Designing an antibody Fv against apx1049

The target is apx1049, a de novo designed apixaban-binding protein.

Target sequence (residues cited without a chain prefix): SGGSSARIAKAKKLIYKLEKLWNARDNDGILKLFKDDAVFNLNGVPYKGKEAIKKVLESAPKAKYKITKIDIKIVGNEIIVNVDVLATGPSGFTLKVKSTITFDEDMKITSYEVNLEGS

Starting Fv (heavy chain HC and light chain LC, each numbered sequentially): VH: EVQLVESGGGLVQPGGSLRLSCAASGFNFNRYNMHWVRQAPGKGLEWVASIQVFSEKTSYADSVKGRFTISADTSKNTAYLQMNSLRAEDTAVYYCARSPLFPSPSSNGPGGRLYWGQGTLVTVSS VL: DIQMTQSPSSLSASVGDRVTITCRASQSTISILAWYQQKPGKAPKLLIYSASNLQSGVPSRFSGSRSGTDFTLTISSLQPEDFATYYCQQDNYFPLRLTFGQGTKVEIK

Predicted structure:
Amino acid sequence: SGGSSARIAKAKKLIYKLEKLWNARDNDGILKLFKDDAVFNLNGVPYKGKEAIKKVLESAPKAKYKITKIDIKIVGNEIIVNVDVLATGPSGFTLKVKSTITFDEDMKITSYEVNLEGS
Amino acid sequence: EVQLVESGGGLVQPGGSLRLSCAASGFNFNRYNMHWVRQAPGKGLEWVASIQVFSEKTSYADSVKGRFTISADTSKNTAYLQMNSLRAEDTAVYYCARSPLFPSPSSNGPGGRLYWGQGTLVTVSS
Amino acid sequence: DIQMTQSPSSLSASVGDRVTITCRASQSTISILAWYQQKPGKAPKLLIYSASNLQSGVPSRFSGSRSGTDFTLTISSLQPEDFATYYCQQDNYFPLRLTFGQGTKVEIK
């Protein structure tokens, strides 16, 4: 339907907004995209709710983040986005980051998974 | 094999300065956090400072803020602790230690938590 | 400040005794805790990581457990080489900080 195409476009726009927010270190802006009971999962370790997620965001490394790949899937009422990101530290060392971000029907993030293994 | 070798300890007068070094080998230095932990004679373990090598983000215990600086040189695989305005209460064995860059419940090896060096003694005495 | 309250500060025990040491974390969101053994003049040695996982090469008489914010190290049958000081430690990654308990000295009765 036209609603699905519009939701895919909005999800893609939100992913690029996230890239800008991460690079600007705008943690309040990032948190606004999350549902209150969302889960942030870092290498298999869950951080549940906005208070826990805020602490993770405040502790995130100073790095430059660049999206290198986006893959968007509709699964029922959810949109699942797989994102490849290159994170570059101040000394020029890089980390490859694989993320899976789930949006609900209101386009709020319910799950944000980040994996750093293998990079 | 993983090694952490501390150096730079010694006798110094109050108000003086020392720079401790922790030479690391056997692992990818930029993928770890480095820490300094001290132990005064007959006392427990006290965290001093940490650095996330990848990002150069640092953190300090309140007792050393403004006096101590942790840094890392990735070209030498070495962490440093610059200690200024030393006081008698800074007398301790100083250990360097490493931990993984990020938490992982699936990371179960010896590098899953702190790996310790053997320590270097700093004595602050007039 | 995050605090680890370790108890007891010391205990006396005989070879063969069951020994229990506890740490209480000041925050319920803290889930990762390690236990270390330290002998005089030596660096601490890792025994237990992530509250309950036995480090490779550590005897099976050592075990760790968690109930909420209470963490326990148990030595099921104390051996002569186990007389040492034990520390709990929490690595919070976020913020980047380590927190140690004050230590428990296990002495020969």

All structures and binding outcomes here are computed predictions, not measurements.

Step 1. Under LC T29I, the predicted interface becomes neither stronger nor weaker. Neither threonine nor isoleucine keeps in contact with the target from this CDR-L1 position, so the added hydrophobic surface probably has nothing to bury itself against. The starting design remains the running best.

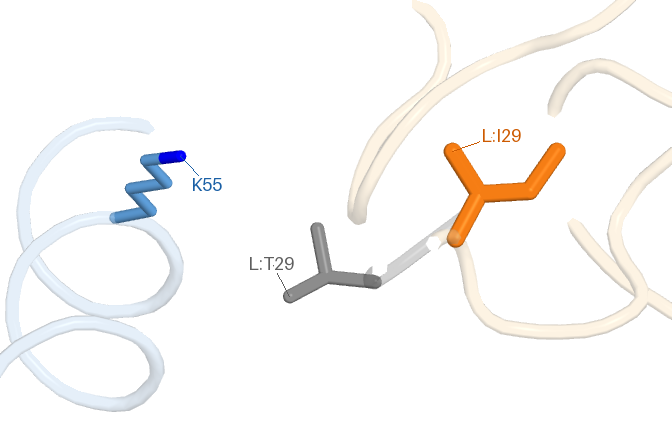
LC T29I and target K55, with the old side chain gray, the new one orange and the target blue. In every panel, a dashed line is a polar contact in that particular model; some don't hold up in repeat predictions, and the text doesn't count them.

Step 2. Predicted binding by the HC S104N variant resembles that of the running best. In CDR-H3, serine only grazes target N43 and V45, and asparagine grazes N43. Exchanging polar side chains at the fringe of the interface seems to matter little, and the change is dropped.

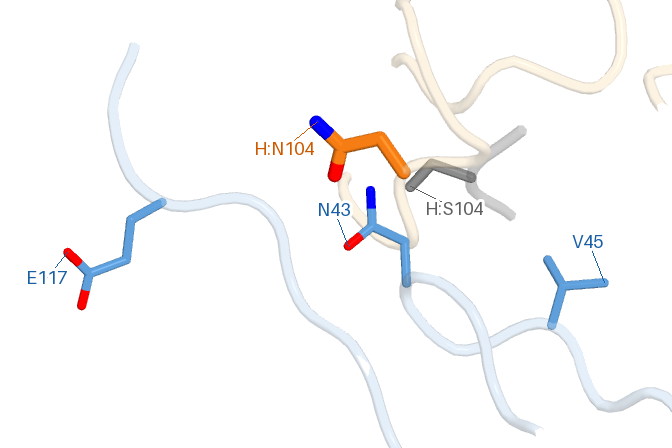
HC S104N with target N43, V45 and E117.

Step 3. Modelling of HC R31N with HC F54E places the variant far below the running best. HC R31, in CDR-H1, lies against target L95, while HC F54, in CDR-H2, fills a largely nonpolar patch formed by P61, A87, T88, G89, F93, T94 and L95. The variant cannot be positioned reliably, so its contacts are unknown. Burying a charged glutamate in that patch is likely to be costly, although the two changes are not separated. Neither is kept.

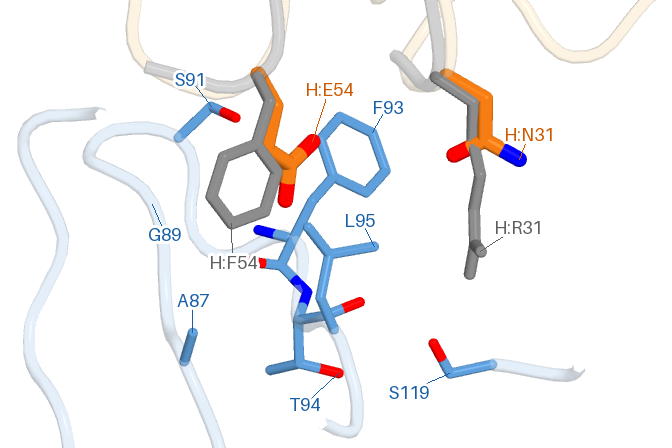
HC F54E and HC R31N, laid onto the earlier design's pose, with target A87, G89, F93 and L95.

Step 4. If HC F54I and LC Y93W are made, the Fv is predicted to bind far worse. Again no trustworthy complex emerges. LC Y93, in CDR-L3, only brushes target S59, so suspicion falls on the loss of HC F54: isoleucine is hydrophobic but lacks a broad, flat ring. A poor fit of the new tryptophan remains possible, and both changes are discarded.

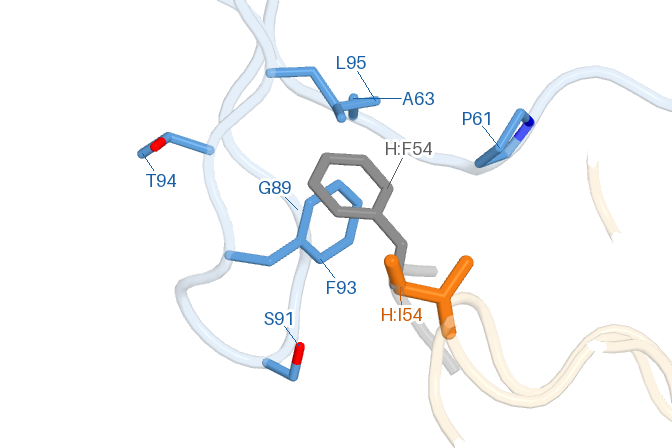
HC F54I with target P61, A63, G89, F93 and L95.

Step 5. Under HC N30W and HC P105G, the modelled interface becomes stronger. In CDR-H1, asparagine meets only target F93, whereas tryptophan spreads across F93, T94 and L95. In CDR-H3, glycine gives up proline's contacts with G44 and V45 but forms a backbone-to-backbone hydrogen bond with N43. Glycine is more flexible and has the amide hydrogen that proline lacks, which may allow this bond. Either change could supply the gain, and both enter the running best.

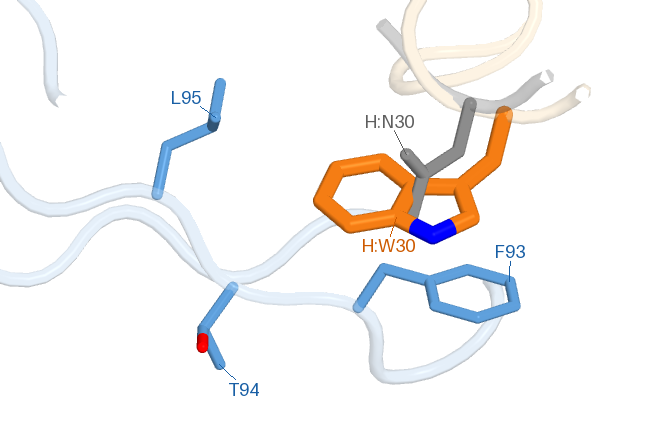
HC N30W with target F93, T94 and L95.

Step 6. Predicted binding by the variant with HC F54W and LC F94I surpasses that of the running best. Tryptophan retains target A63, A87, T88, G89 and L95, and now reaches P61 while releasing F93 and T94. The patch thus appears to accommodate a larger aromatic ring. In CDR-L3, isoleucine keeps phenylalanine's contacts with Y47, V56 and S59 and loses L42. The pair is carried forward, with the share of each unknown.

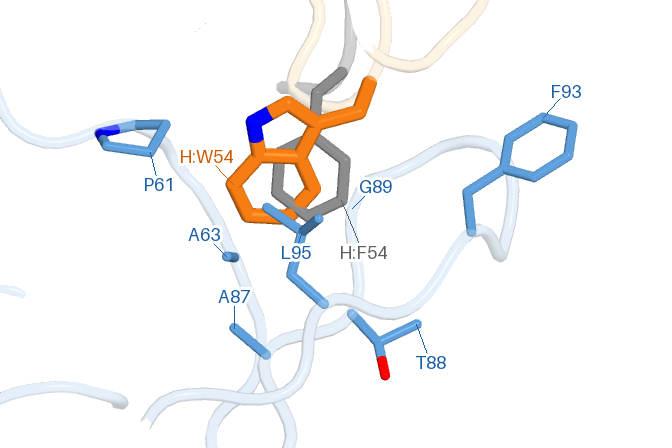
HC F54W with target P61, A63, A87, T88, G89 and L95.

Step 7. Modelling of HC F102L places it above the running best. Phenylalanine in this CDR-H3 position touches target L95 and L116, whereas leucine settles against L42, N43 and L116. Its neighbor HC L101 also gains L116, and HC R31 gains a hydrogen bond to the E117 backbone. The smaller, branched side chain may let the loop seat more snugly, and it is kept.

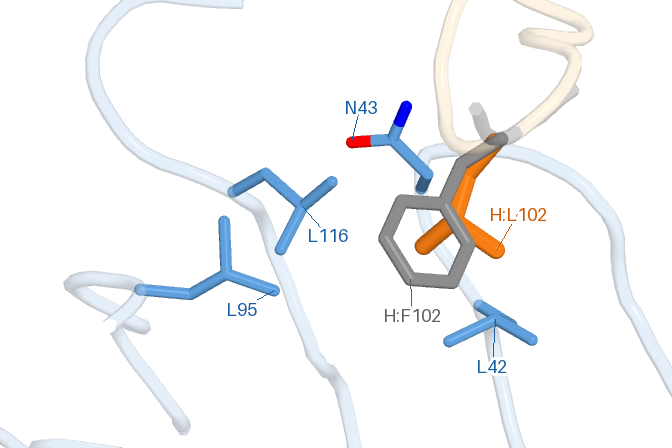
HC F102L with target L42, N43, L95 and L116.

Step 8. If HC L101F and LC I94L are made, the Fv is expected to bind worse. Phenylalanine meets the same target residues as HC L101, namely L95 and L116, so its bulk brings no new partner. LC L94 keeps Y47 and V56 but loses S59, and HC K57 loses its hydrogen bond to the S59 backbone. Shape may matter even between isomeric side chains, though either change could be responsible. The running best stands.

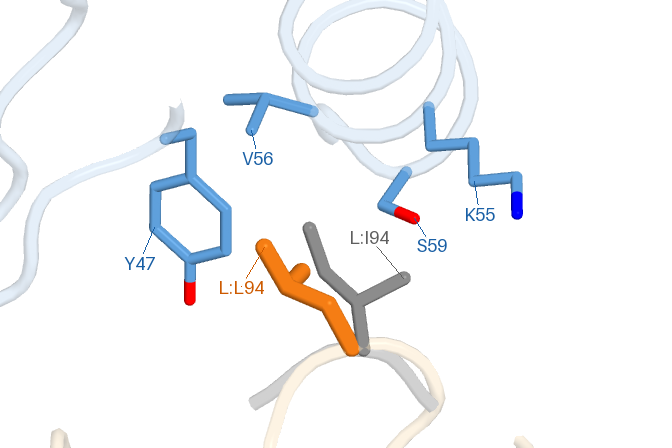
LC I94L with target Y47, K55, V56 and S59.

Step 9. Under HC R31Y, the computed interface is about as strong as before. Arginine donates hydrogen bonds to the backbone of target E117 and G118, while tyrosine instead rests against F93, L95 and S119. Meanwhile HC W30 leaves T94 and L95 and picks up S91. The polar contacts lost and the packing gained seem to cancel, and the change is not adopted here.

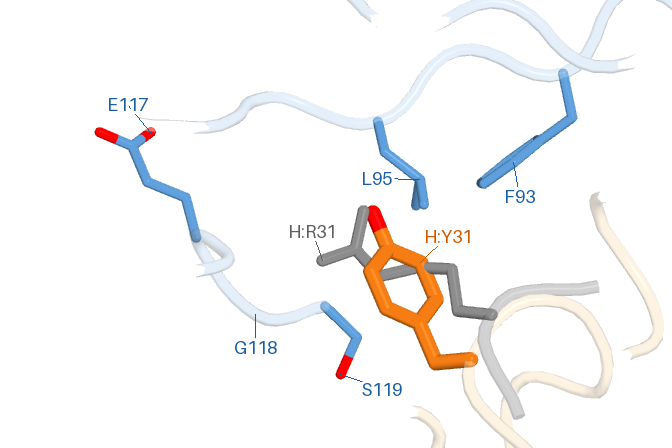
HC R31Y with target F93, L95, E117, G118 and S119.

Step 10. Predicted binding by the variant with HC W30G, HC L102F and HC N108D trails that of the running best. Glycine has no side chain to cover target F93, T94 and L95, and makes only glancing contact with F93. Phenylalanine touches the same residues as HC L102 but reverses the favorable change of step 7. HC 108 stays clear of the target in both forms. The first two changes are the likelier causes, and all three are dropped.

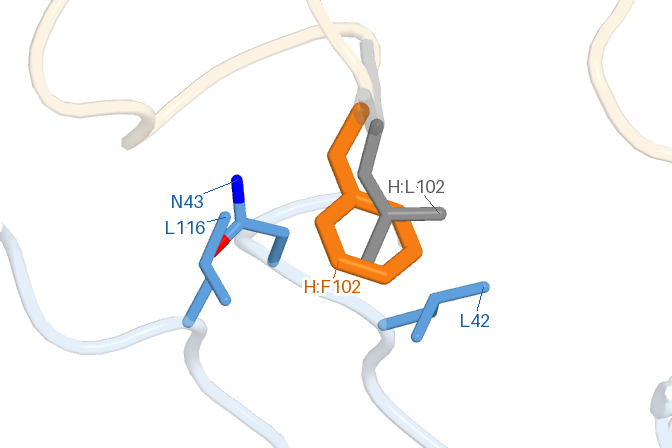
HC L102F with target L42, N43 and L116.

Step 11. Modelling of HC L101I, HC L102M and HC S104D together places the variant below the running best. The Fv shifts on the target. Isoleucine retains L95 but loses L116, methionine abandons L42 and N43 to lie along L116 through S119, and aspartate only skims S119. CDR-H3 appears to slide off its seat at L42 and N43, though no single change can be blamed. None is kept.

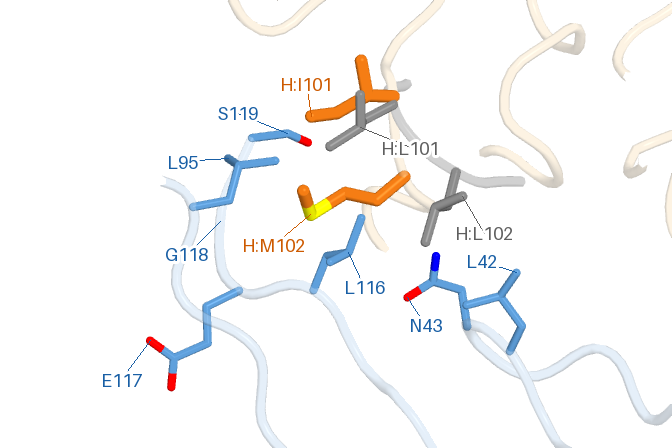
HC L102M and HC L101I with target L42, N43, L95 and L116 through S119.

Step 12. If HC R31Y and HC S106R are made, the Fv is predicted to bind about equally well. Tyrosine again trades backbone hydrogen bonds for contact with target F93 and L95. HC S106, in CDR-H3, has no lasting partner, but the longer arginine forms hydrogen bonds with N43 and N115. These bring no clear net gain, perhaps because exposed polar groups already bond well with water. The running best is unchanged.

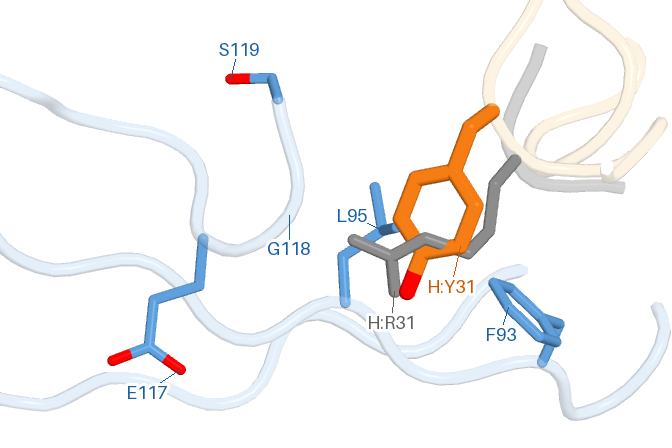
HC R31Y with target F93, L95, E117 and G118.

Step 13. Under HC R31Y, HC V53I and HC S106R, the predicted interface becomes stronger. The tyrosine and arginine make the same contacts as in step 12, and the only sequence difference is HC V53I, in CDR-H2. Neither valine nor isoleucine there maintains contact with the target, so the contacts do not explain the gain. The extra carbon might brace the loop beside HC W54. All three changes are carried forward.

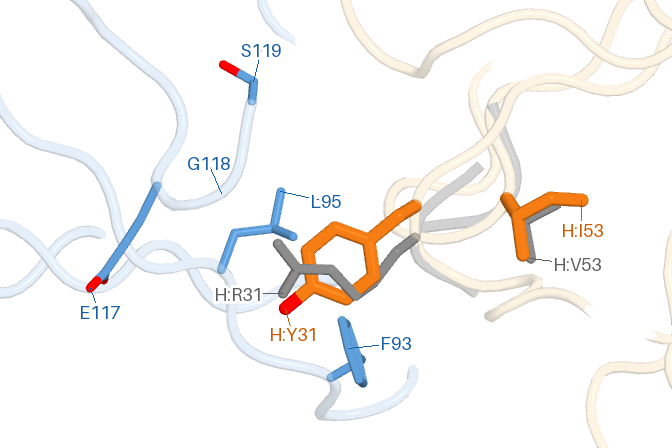
HC R31Y and HC V53I with target F93, L95, E117 and G118.

Step 14. Predicted binding by the variant with HC S55W and HC L101M falls far short of the running best. In CDR-H2, tryptophan keeps serine's contact with target P61 and extends to L116, while methionine at HC 101 loses L116 and holds only L95. HC R106 also loses its hydrogen bond to N43. A second large ring beside HC W54 may crowd CDR-H3, but its effect cannot be separated from that of methionine. Both are discarded.

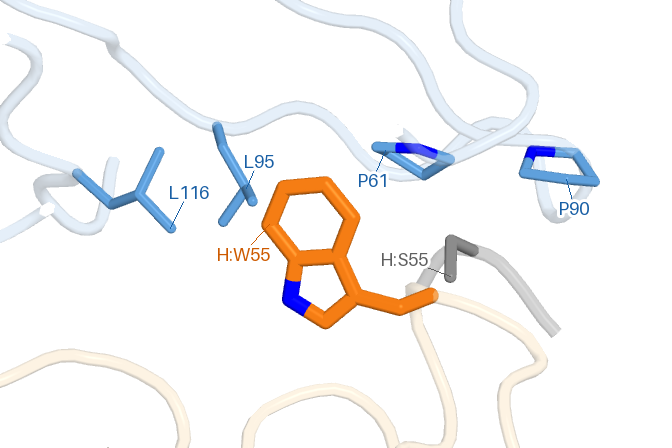
HC S55W with target P61, P90, L95 and L116.

Step 15. Modelling of HC L101R, HC G105L and LC I94W places this combination below the running best. Arginine gives up leucine's packing against target L95 and L116 and only brushes L116 through S119. HC L105 touches G44 and V45 but lacks glycine's backbone bond to N43. LC W94 makes hydrogen bonds to S59 and the K55 backbone, yet loses V56. The whole Fv moves, and the new bonds apparently do not repay what is lost. None of the changes is retained.

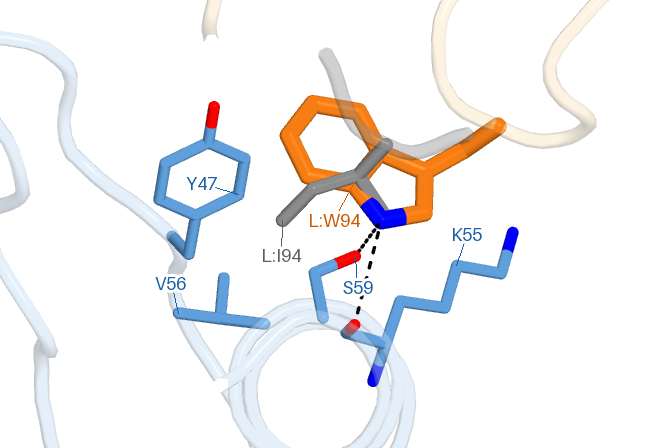
LC I94W with target Y47, K55, V56 and S59.

Step 16. If HC L102F and HC P103N are made, the Fv is expected to bind worse. In the running best, HC L102 lies against target L42 and N43 and makes a backbone hydrogen bond to N43. Phenylalanine still touches N43 and reaches L116, but loses L42 and that bond, while HC R106 loses its bonds to N43 and N115. HC 103 makes little contact in either form, although removing proline may loosen the loop. The result agrees with step 7 without isolating either change, and both are dropped.

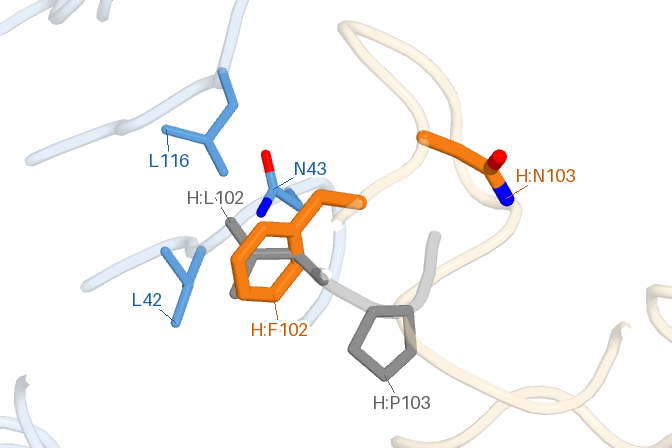
HC L102F and HC P103N with target L42, N43 and L116.

The best design overall is that of step 13, which is predicted to bind far better than the starting Fv and has a confidently modelled interface. It carries HC N30W, R31Y, V53I, F54W, F102L, P105G and S106R, together with LC F94I.

Final sequence: VH: EVQLVESGGGLVQPGGSLRLSCAASGFNFWYYNMHWVRQAPGKGLEWVASIQIWSEKTSYADSVKGRFTISADTSKNTAYLQMNSLRAEDTAVYYCARSPLLPSGRSNGPGGRLYWGQGTLVTVSS VL: DIQMTQSPSSLSASVGDRVTITCRASQSTISILAWYQQKPGKAPKLLIYSASNLQSGVPSRFSGSRSGTDFTLTISSLQPEDFATYYCQQDNYIPLRLTFGQGTKVEIK

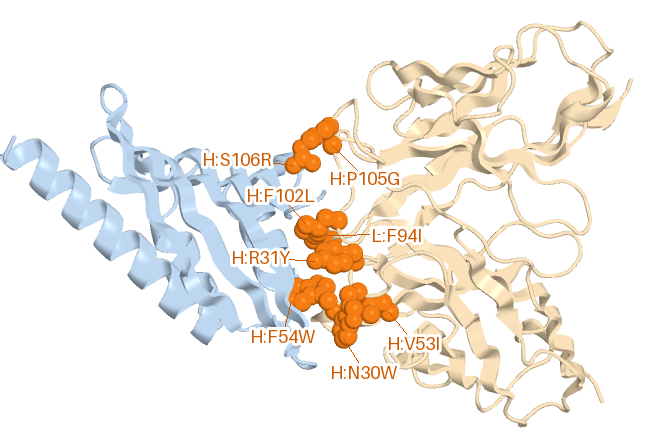
The whole final complex, with the target pale blue, the Fv pale orange and side chains that differ from the start as orange spheres.

Against this target, the predictions favor aromatic rings on the broad nonpolar surfaces: tryptophan at HC 54 over target P61, A63, A87 through G89 and L95, and tryptophan at HC 30 against F93. In CDR-H3 they favor leucines, with HC 101 on L95 and L116 and HC 102 on L42 and N43, along with glycine at HC 105 bonding to the N43 backbone. Isoleucine at LC 94 suits the surface formed by Y47, K55, V56 and S59. HC Y31 and HC R106 add contacts, but improve predicted binding only in the company of HC I53.

The predictions disfavor charged or nonaromatic side chains at HC 54, glycine at HC 30, a large ring at HC 55, and replacement of either CDR-H3 leucine. Most of these preferences come from combined changes, and the clearest evidence from a single change is for leucine over phenylalanine at HC 102.